Designing a minibinder against Petrotoga transaldolase

This site poses a problem of mixed chemistry. Aromatic and aliphatic side chains on the target's helices lie among lysines and glutamates, so a binder must cover a greasy surface while accommodating charges of both signs. Here the target is transaldolase from Petrotoga, and the binder is a helical protein of 93 residues.

Target sequence: MIYIDSLEEKAVLLLKNSPISGLTTNPTIIKRDRNAWGFTDTIIYLQNNPGNHFIQGSVKNNNWFKRLEELLEKKEIDSKKFTIKLPWDPLLATFYIKPLKILGFKVCATAVYNLQQAYTALCAGVDYIAFYYDRMKKSNIDIEKKLLDIVNMCSKHKPELRLLGASIKDIQTANELVKLGVHDLTLPLNIAEEYLKVYFPQNDLEIFEDDFKL

Starting binder: GLDGAQATLRRAYEVFAAAVDLDDTPDALYFYSVRFVYKRAMRGDEDDLESTAESARRAREYALEDERHPDASRRVVSAFEEVLPELEERRGR

Backbone model:
Amino acid sequence: MIYIDSLEEKAVLLLKNSPISGLTTNPTIIKRDRNAWGFTDTIIYLQNNPGNHFIQGSVKNNNWFKRLEELLEKKEIDSKKFTIKLPWDPLLATFYIKPLKILGFKVCATAVYNLQQAYTALCAGVDYIAFYYDRMKKSNIDIEKKLLDIVNMCSKHKPELRLLGASIKDIQTANELVKLGVHDLTLPLNIAEEYLKVYFPQNDLEIFEDDFKL
Amino acid sequence: GLDGAQATLRRAYEVFAAAVDLDDTPDALYFYSVRFVYKRAMRGDEDDLESTAESARRAREYALEDERHPDASRRVVSAFEEVLPELEERRGR
Repeated sequence: MIYIDSLEEKAVLLLKNSPISGLTTNPTIIKRDRNAWGFTDTIIYLQNNPGNHFIQGSVKNNNWFKRLEELLEKKEIDSKKFTIKLPWDPLLATFYIKPLKILGFKVCATAVYNLQQAYTALCAGVDYIAFYYDRMKKSNIDIEKKLLDIVNMCSKHKPELRLLGASIKDIQTANELVKLGVHDLTLPLNIAEEYLKVYFPQNDLEIFEDDFKL
Repeated sequence: GLDGAQATLRRAYEVFAAAVDLDDTPDALYFYSVRFVYKRAMRGDEDDLESTAESARRAREYALEDERHPDASRRVVSAFEEVLPELEERRGR
């Protein structure tokens, strides 16, 4: 599945007219693209747009959880449209998972950088693991081997668990993650736009469209 | 019928609410979510019936697995055992 890591108006337009599955957000993206918005403004906005969306909760306070209950009670959101991201510290985040899943949300362990974090997230019962590829790549380590270890571990232990690649800076990286078996990508808006462009060799599209008859 | 099922849910909710002492621990969120499912089930709205049944089943499953709060978990299991068959029947299974 392909997601866009943006709340810009252009991202929403692209979402409506393409095979993009939804938007992914965090507090930094909200501040960057919709600087007056908080959690509540953002989730209501996402509710009113097609797709399945990611929004980040806090692991240090519970006020957003009570807000989720209020929004669900008033039928202002549908929990099936949302995956709640939790910055993955297993000691801070684990107790949010079961309550969120009872409310009908999917849960994502985000800000994952290594196999240890991925395995503890799997044990805690998350639906998604979002890894920050650029952060992992900056270590003096074989990044492809490390990522393949995570992919293989998840496939062997819990094949329904999805891996989401984040912090992707170019198309070549996006394609490498797909080749390694990563299920989902979240792309910056400019990369998402570029990823959807197609070059047809020998004018094949133009020829097909000229030949088409009803 | 629907009146009988709502009366059953209300009694089960009252027993559960009286037995759960809410505090500020992270585990309190689990009990808040179970209470939310009870409130939705007692309301009985047709448009959220499927999601309510899914949430009730999941809450019961988690309670059966939870060894950290055995008394509260038994109350959650008992409460949803009484109402889950009714929710499933209304869904048309």

The structures are all modeled, so read every effect on binding as a prediction rather than a measurement.

At the start, the binder's helix 2 lies across target F65, F95, Y96, P99, I102 and L103, while helix 3 meets target K98, K101 and I102. Each mutant is compared with the parent sequence, meaning the best design so far. Changes always refer to the binder.

Q: Binder S33, in helix 2, packs against target P99, I102 and L103, and loop residue D48 only grazes target K75. What does S33H/D48W do?

A: It brings a large predicted loss, and the model cannot place the binder with confidence. Histidine may be too big for the serine's space, but the tryptophan could also contribute.

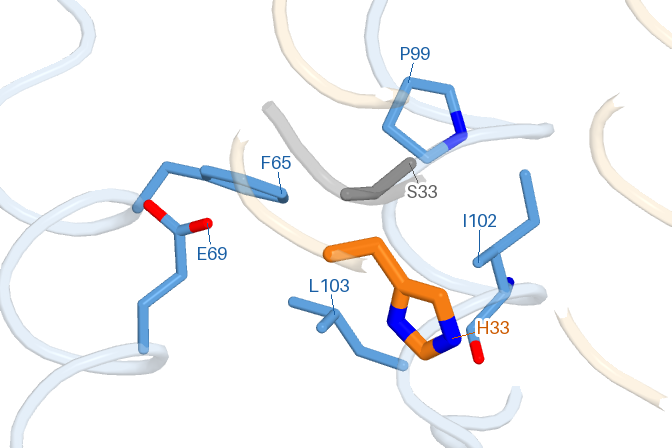
S33H, with the old side chain in gray, the new one in orange, and target F65, E69, P99, I102 and L103 in blue. Dashes in these pictures mark polar contacts in a single prediction; the text counts only contacts that most of the models share.

Q: In helix 2, binder V37 brushes target I102 and R40 brushes target L72. How does V37E/R40Q fare?

A: The predicted loss is large, with no reliable binding geometry. A carboxylate beside greasy I102 may be costly to shield from water, though the two changes cannot be separated.

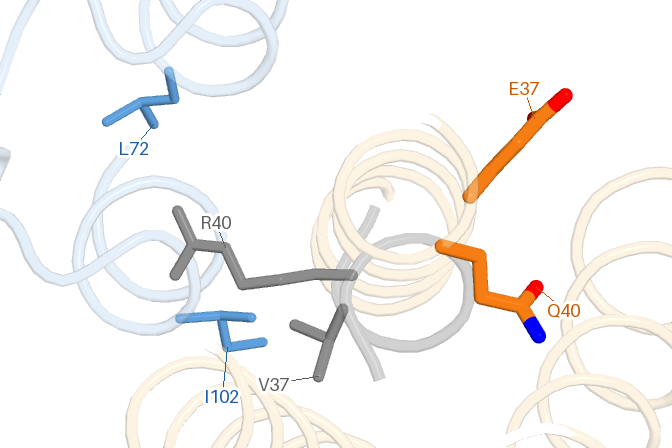
V37E/R40Q laid onto the parent's pose, with target L72 and I102.

Q: Binder L29, in helix 2, rests on target N62, F65, Y96 and P99, while E50 in helix 3 hardly reaches target K80. What follows from L29Q/E50D?

A: A predicted loss follows. Q29 keeps the leucine's neighbors, D50 has no lasting target contact, and binder F36 leaves target E69. A polar amide probably suits this largely hydrophobic patch less well than leucine, although E50D may share the cost.

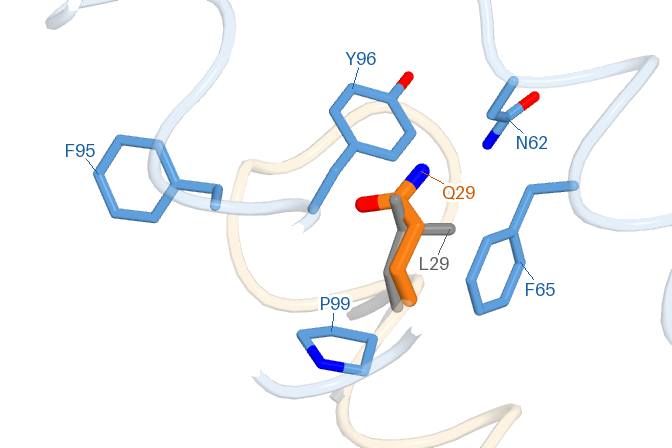
L29Q among target N62, F65, F95, Y96 and P99.

Q: Binder R43, in helix 2, sits close to the like charge of target K75. What is the effect of R43D?

A: The result is a predicted loss. The aspartate now lies near target E73, exchanging one like-charge pairing for another. With both charges nearby, a long, flexible arginine may find a comfortable position more easily.

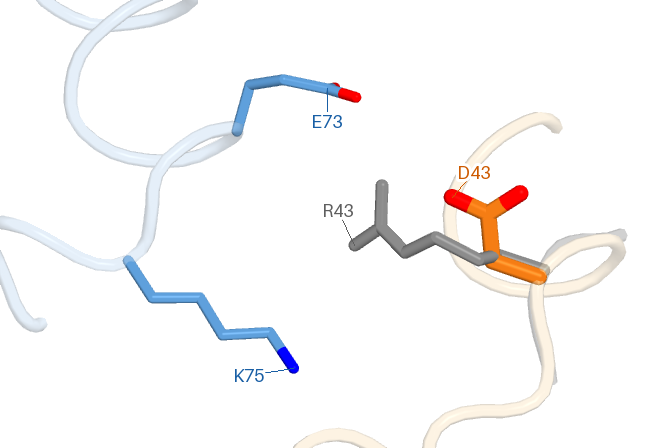
R43D beside target E73 and K75.

Q: Binder L29 and S33 both touch target P99, with L29 also on the aromatic patch and S33 on I102 and L103. How does L29I/S33R compare?

A: This mutant shows a large predicted loss and no dependable pose. Arginine would push bulk and charge into a hydrophobic spot, and isoleucine branches closer to the backbone than leucine. Either could spoil the fit.

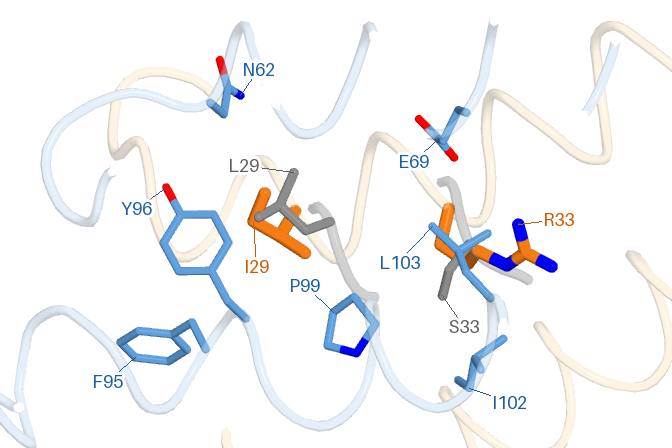
L29I/S33R with target N62, E69, F95, Y96, P99, I102 and L103.

Q: Binder R43 lies near target K75, and binder Y62 in helix 3 packs on target K98 and I102. What comes of R43G/Y62F?

A: The model gives a predicted loss. F62 keeps its neighbors and adds target K101, but G43 makes no steady contact. Salt bridges from binder D47 to target K75 and binder E54 to target K80 disappear. Glycine may loosen the helix, though the missing tyrosine hydroxyl could matter too.

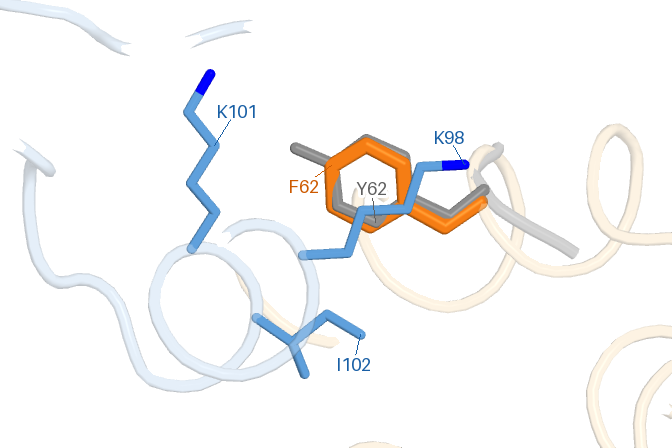
Y62F against target K98, K101 and I102.

Q: Binder S55, in helix 3, hydrogen-bonds to the backbone of target I102. What happens with S55N?

A: Predicted binding is about the same, so the parent sequence stays. N55 packs on I102 without the hydrogen bond, and binder V37 also settles against I102. The added packing may offset the lost bond.

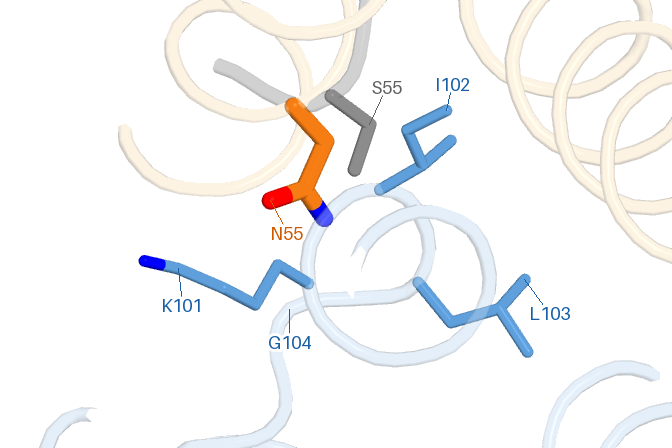
S55N near target K101, I102, L103 and G104.

Q: Binder S33 sits against target P99, I102 and L103. What does S33W do alone?

A: It causes a large predicted loss, leaving no trustworthy pose. This time position 33 alone is responsible. The likely reason is that the binder's helix passes too close to the target to admit an indole ring.

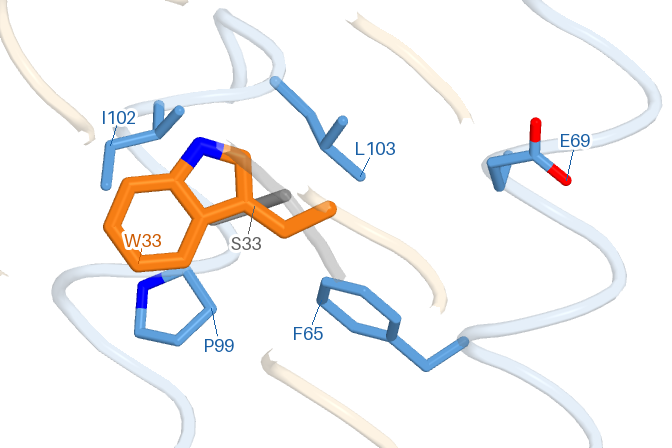
S33W with target F65, E69, P99, I102 and L103.

Q: Binder Y32, in helix 2, makes only glancing contact with target E69. How does Y32K fare?

A: There is no clear predicted gain or loss. Lysine also just skims E69, and binder L29 loses touch with target N62. An opposite charge nearby seems to offer little when no salt bridge forms.

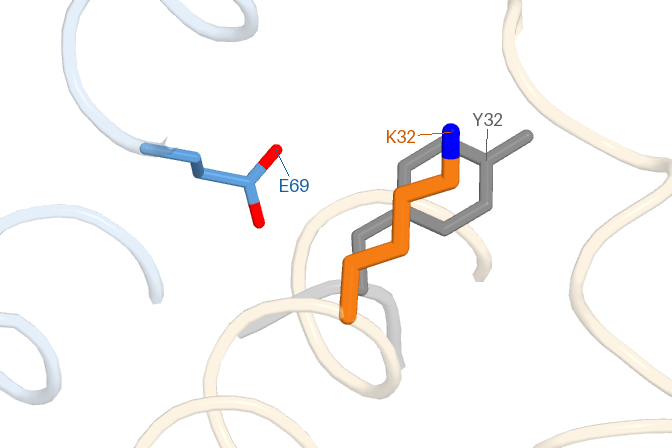
Y32K near target E69.

Q: What does S55T do, at the binder serine that bonds to the backbone of target I102?

A: Here there is a predicted loss. T55 packs on I102 without the hydrogen bond, while binder S33 leaves target L103 and binder D47 loses its bridge to target K75. Asparagine gave up the same hydrogen bond without evident cost, so threonine's branched shape is the likelier problem.

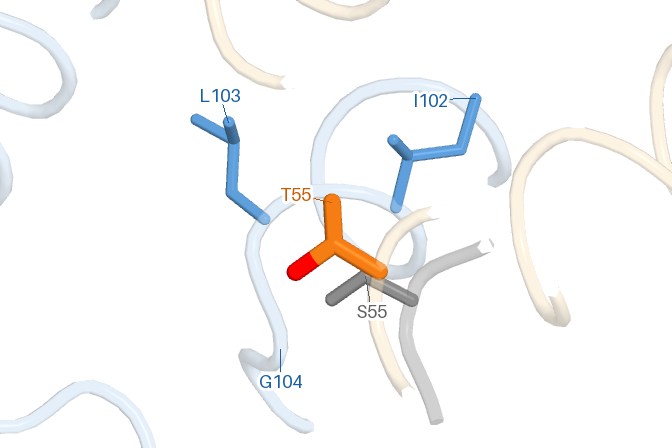
S55T near target I102, L103 and G104.

Q: Binder F36, in helix 2, packs on target E69, L72, E73 and L103. Binder R75, in helix 4, has no steady target contact. What results from F36L/R75L?

A: The pair yields a predicted gain and becomes the parent sequence. L36 keeps L72, E73 and L103 but releases E69, and binder S33 gains a hydrogen bond to the backbone of target P99. The smaller leucine may let the helix seat better. Binder L75 stays off the target but could affect the fold, so neither change can take sole credit.

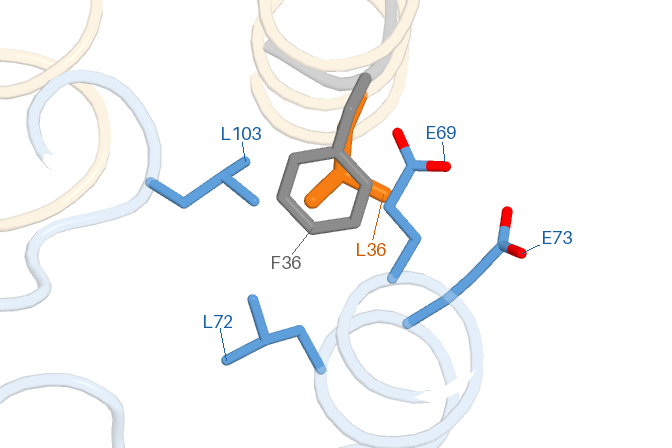
F36L among target E69, L72, E73 and L103.

Q: Binder S33 now bonds to the backbone of target P99 while packing on P99, I102 and L103. What is the effect of S33Y?

A: A large predicted loss results, and the binder shifts. Y33 touches I102 and L103 but loses P99. Binder Y32 moves onto target F65, K66 and E69, while binder Y30 leaves I102 and L36 leaves L103. As with tryptophan, the ring appears too bulky.

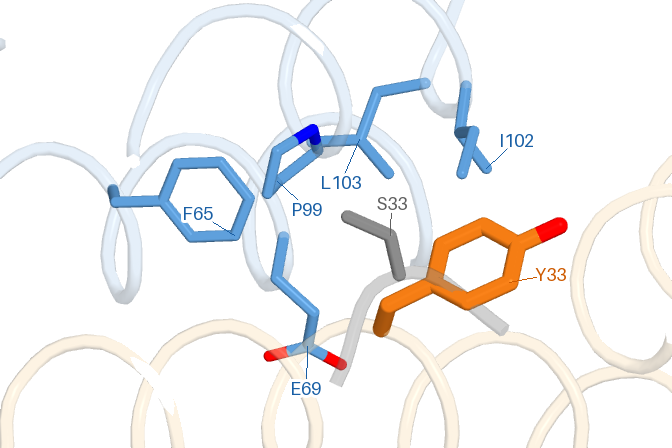
S33Y with target F65, E69, P99, I102 and L103.

Q: Binder L29 covers target N62, F65, Y96 and P99, and S33 nestles by target P99, I102 and L103. How does L29P/S33V compare?

A: The predicted loss is large, and no convincing pose emerges. Proline can disrupt a helix, and valine adds branching while removing the serine hydroxyl. The pair cannot show whether valine alone would fit.

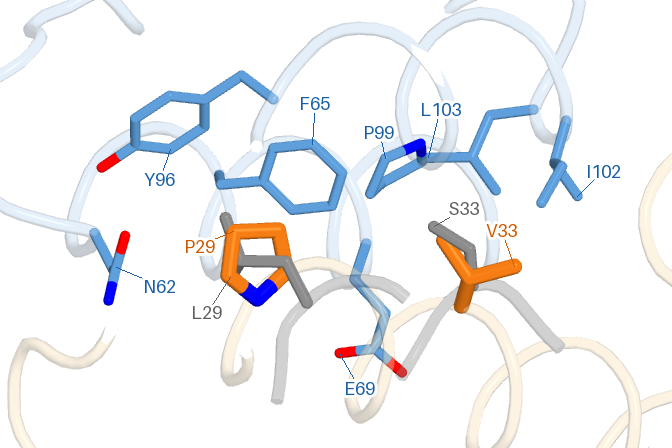
L29P/S33V with target N62, F65, E69, Y96, P99, I102 and L103.

Q: Binder P26, near the start of helix 2, packs on target F95. What follows from P26E?

A: A large predicted gain makes this the new parent sequence, with F36L/R75L retained. E26 still packs on F95, and binder Y32 now lies against target F65, K66 and E69. Binder S33 loses its hydrogen bond, K39 its bridge to target E73, and R68 its contact with F95. Glutamate suits a helix's first turn, and replacing rigid proline may let the helix settle differently. The contacts do not fully explain the gain, since S33Y produced the same Y32 packing.

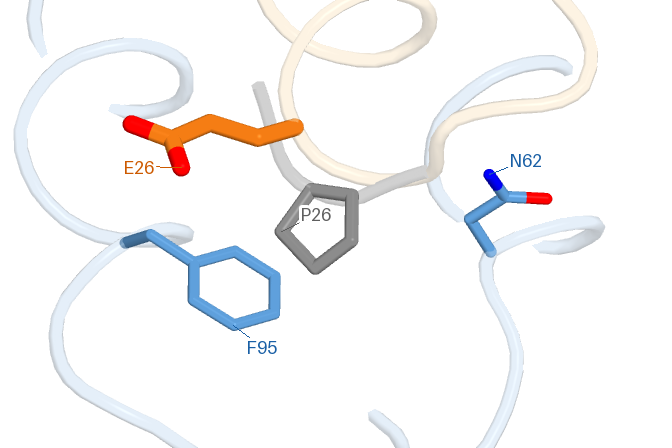
P26E beside target N62 and F95.

Q: Binder T25, in helix 2, lightly touches target N62 and Y96. Binder R43 now forms a salt bridge with target E73, still close to K75. What does T25D/R43W do?

A: It produces a large predicted loss. D25 hydrogen-bonds to N62 and packs on target F95, but W43 has no stable contact. Binder Y30 leaves target I102, and S33 leaves target L103. Losing the arginine may matter, as the other changes at 43 suggest, but aspartate beside an aromatic ring could also be costly.

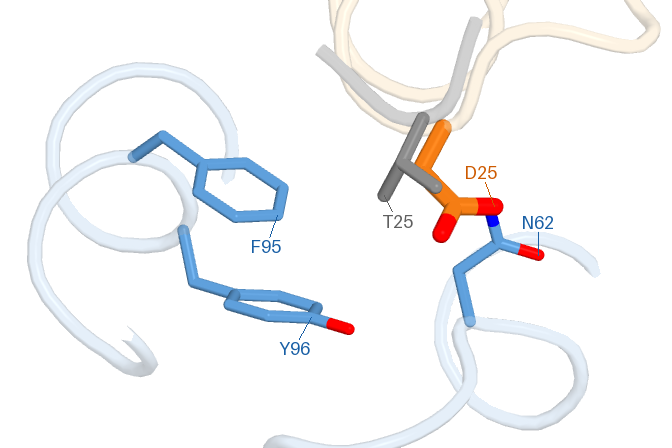
T25D near target N62, F95 and Y96.

Q: Binder K39, in helix 2, packs against target E73. What happens with K39R?

A: Predicted binding holds about level, and the change is not kept. R39 stays on E73 and adds a salt bridge to target E69, while binder Y62 loses target P99. An exposed ion pair competes with water, which may explain the lack of benefit.

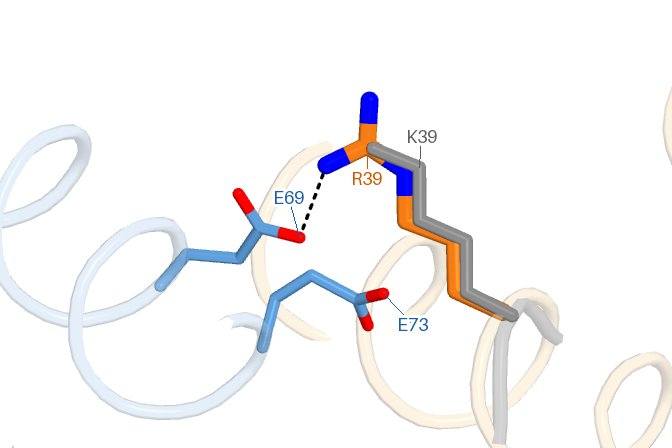
K39R beside target E69 and E73.

Q: Binder Y32 lies on target F65, K66 and E69, and K39 on target E73. How does Y32W/K39R fare?

A: Again the prediction is essentially unchanged, so the parent sequence stands. W32 keeps the tyrosine's neighbors and reaches target N62, and R39 again bridges to E69. Position 32 seems to have room for a larger ring but gains little from it.

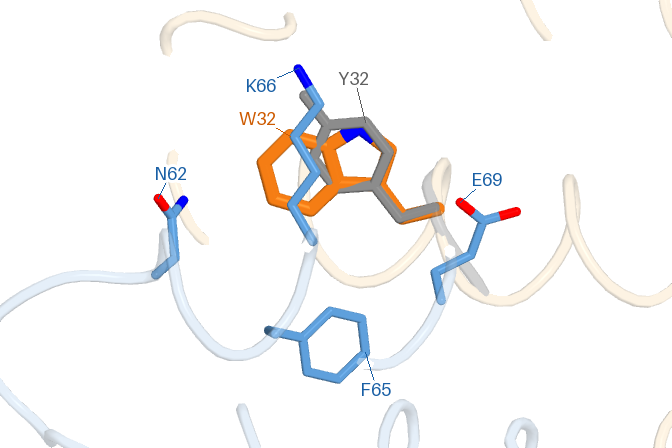
Y32W against target N62, F65, K66 and E69.

The best design overall is P26E/F36L/R75L, which has a confidently modeled interface and a large predicted gain over the start.

Final binder: GLDGAQATLRRAYEVFAAAVDLDDTEDALYFYSVRLVYKRAMRGDEDDLESTAESARRAREYALEDERHPDASRLVVSAFEEVLPELEERRGR

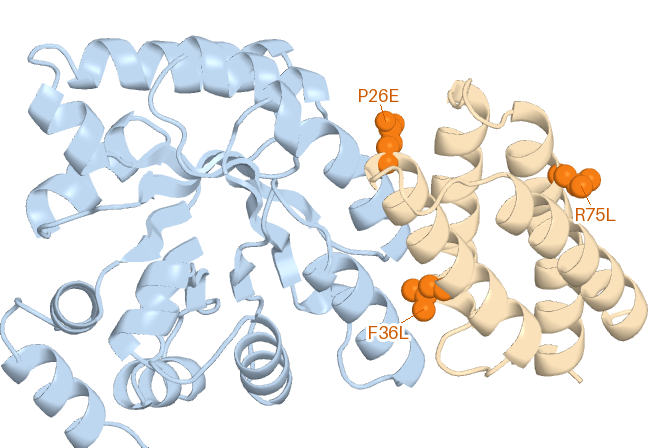
The final complex, with the target in pale blue, the binder in pale orange, and side chains that differ from the start as orange spheres.

What this target wants, according to the predictions, is a helix seated closely on its hydrophobic surface. They favor leucine at binder 29, against target F65, F95, Y96 and P99, and a small serine at 33, against P99, I102 and L103. Glutamate is clearly preferred to proline at 26, beside target F95. Leucine at 36 covers target L72 and L103, though its benefit is seen only together with R75L. Binder Y30, S55, R58, A59 and Y62 surround target I102, with serine or asparagine acceptable at 55.

Around the edge, the favored design pairs binder R35 and R43 with target E69 and E73, binder D45 and D47 with target K75, and binder E65 with target K98. Positions 32 and 39 tolerate the alternatives tried. The predictions argue most firmly against large rings at 33, and also against aspartate at 43 and threonine at 55. Less certainly, because the evidence comes from paired changes, they discourage a polar residue or proline at 29 and an acid at 37.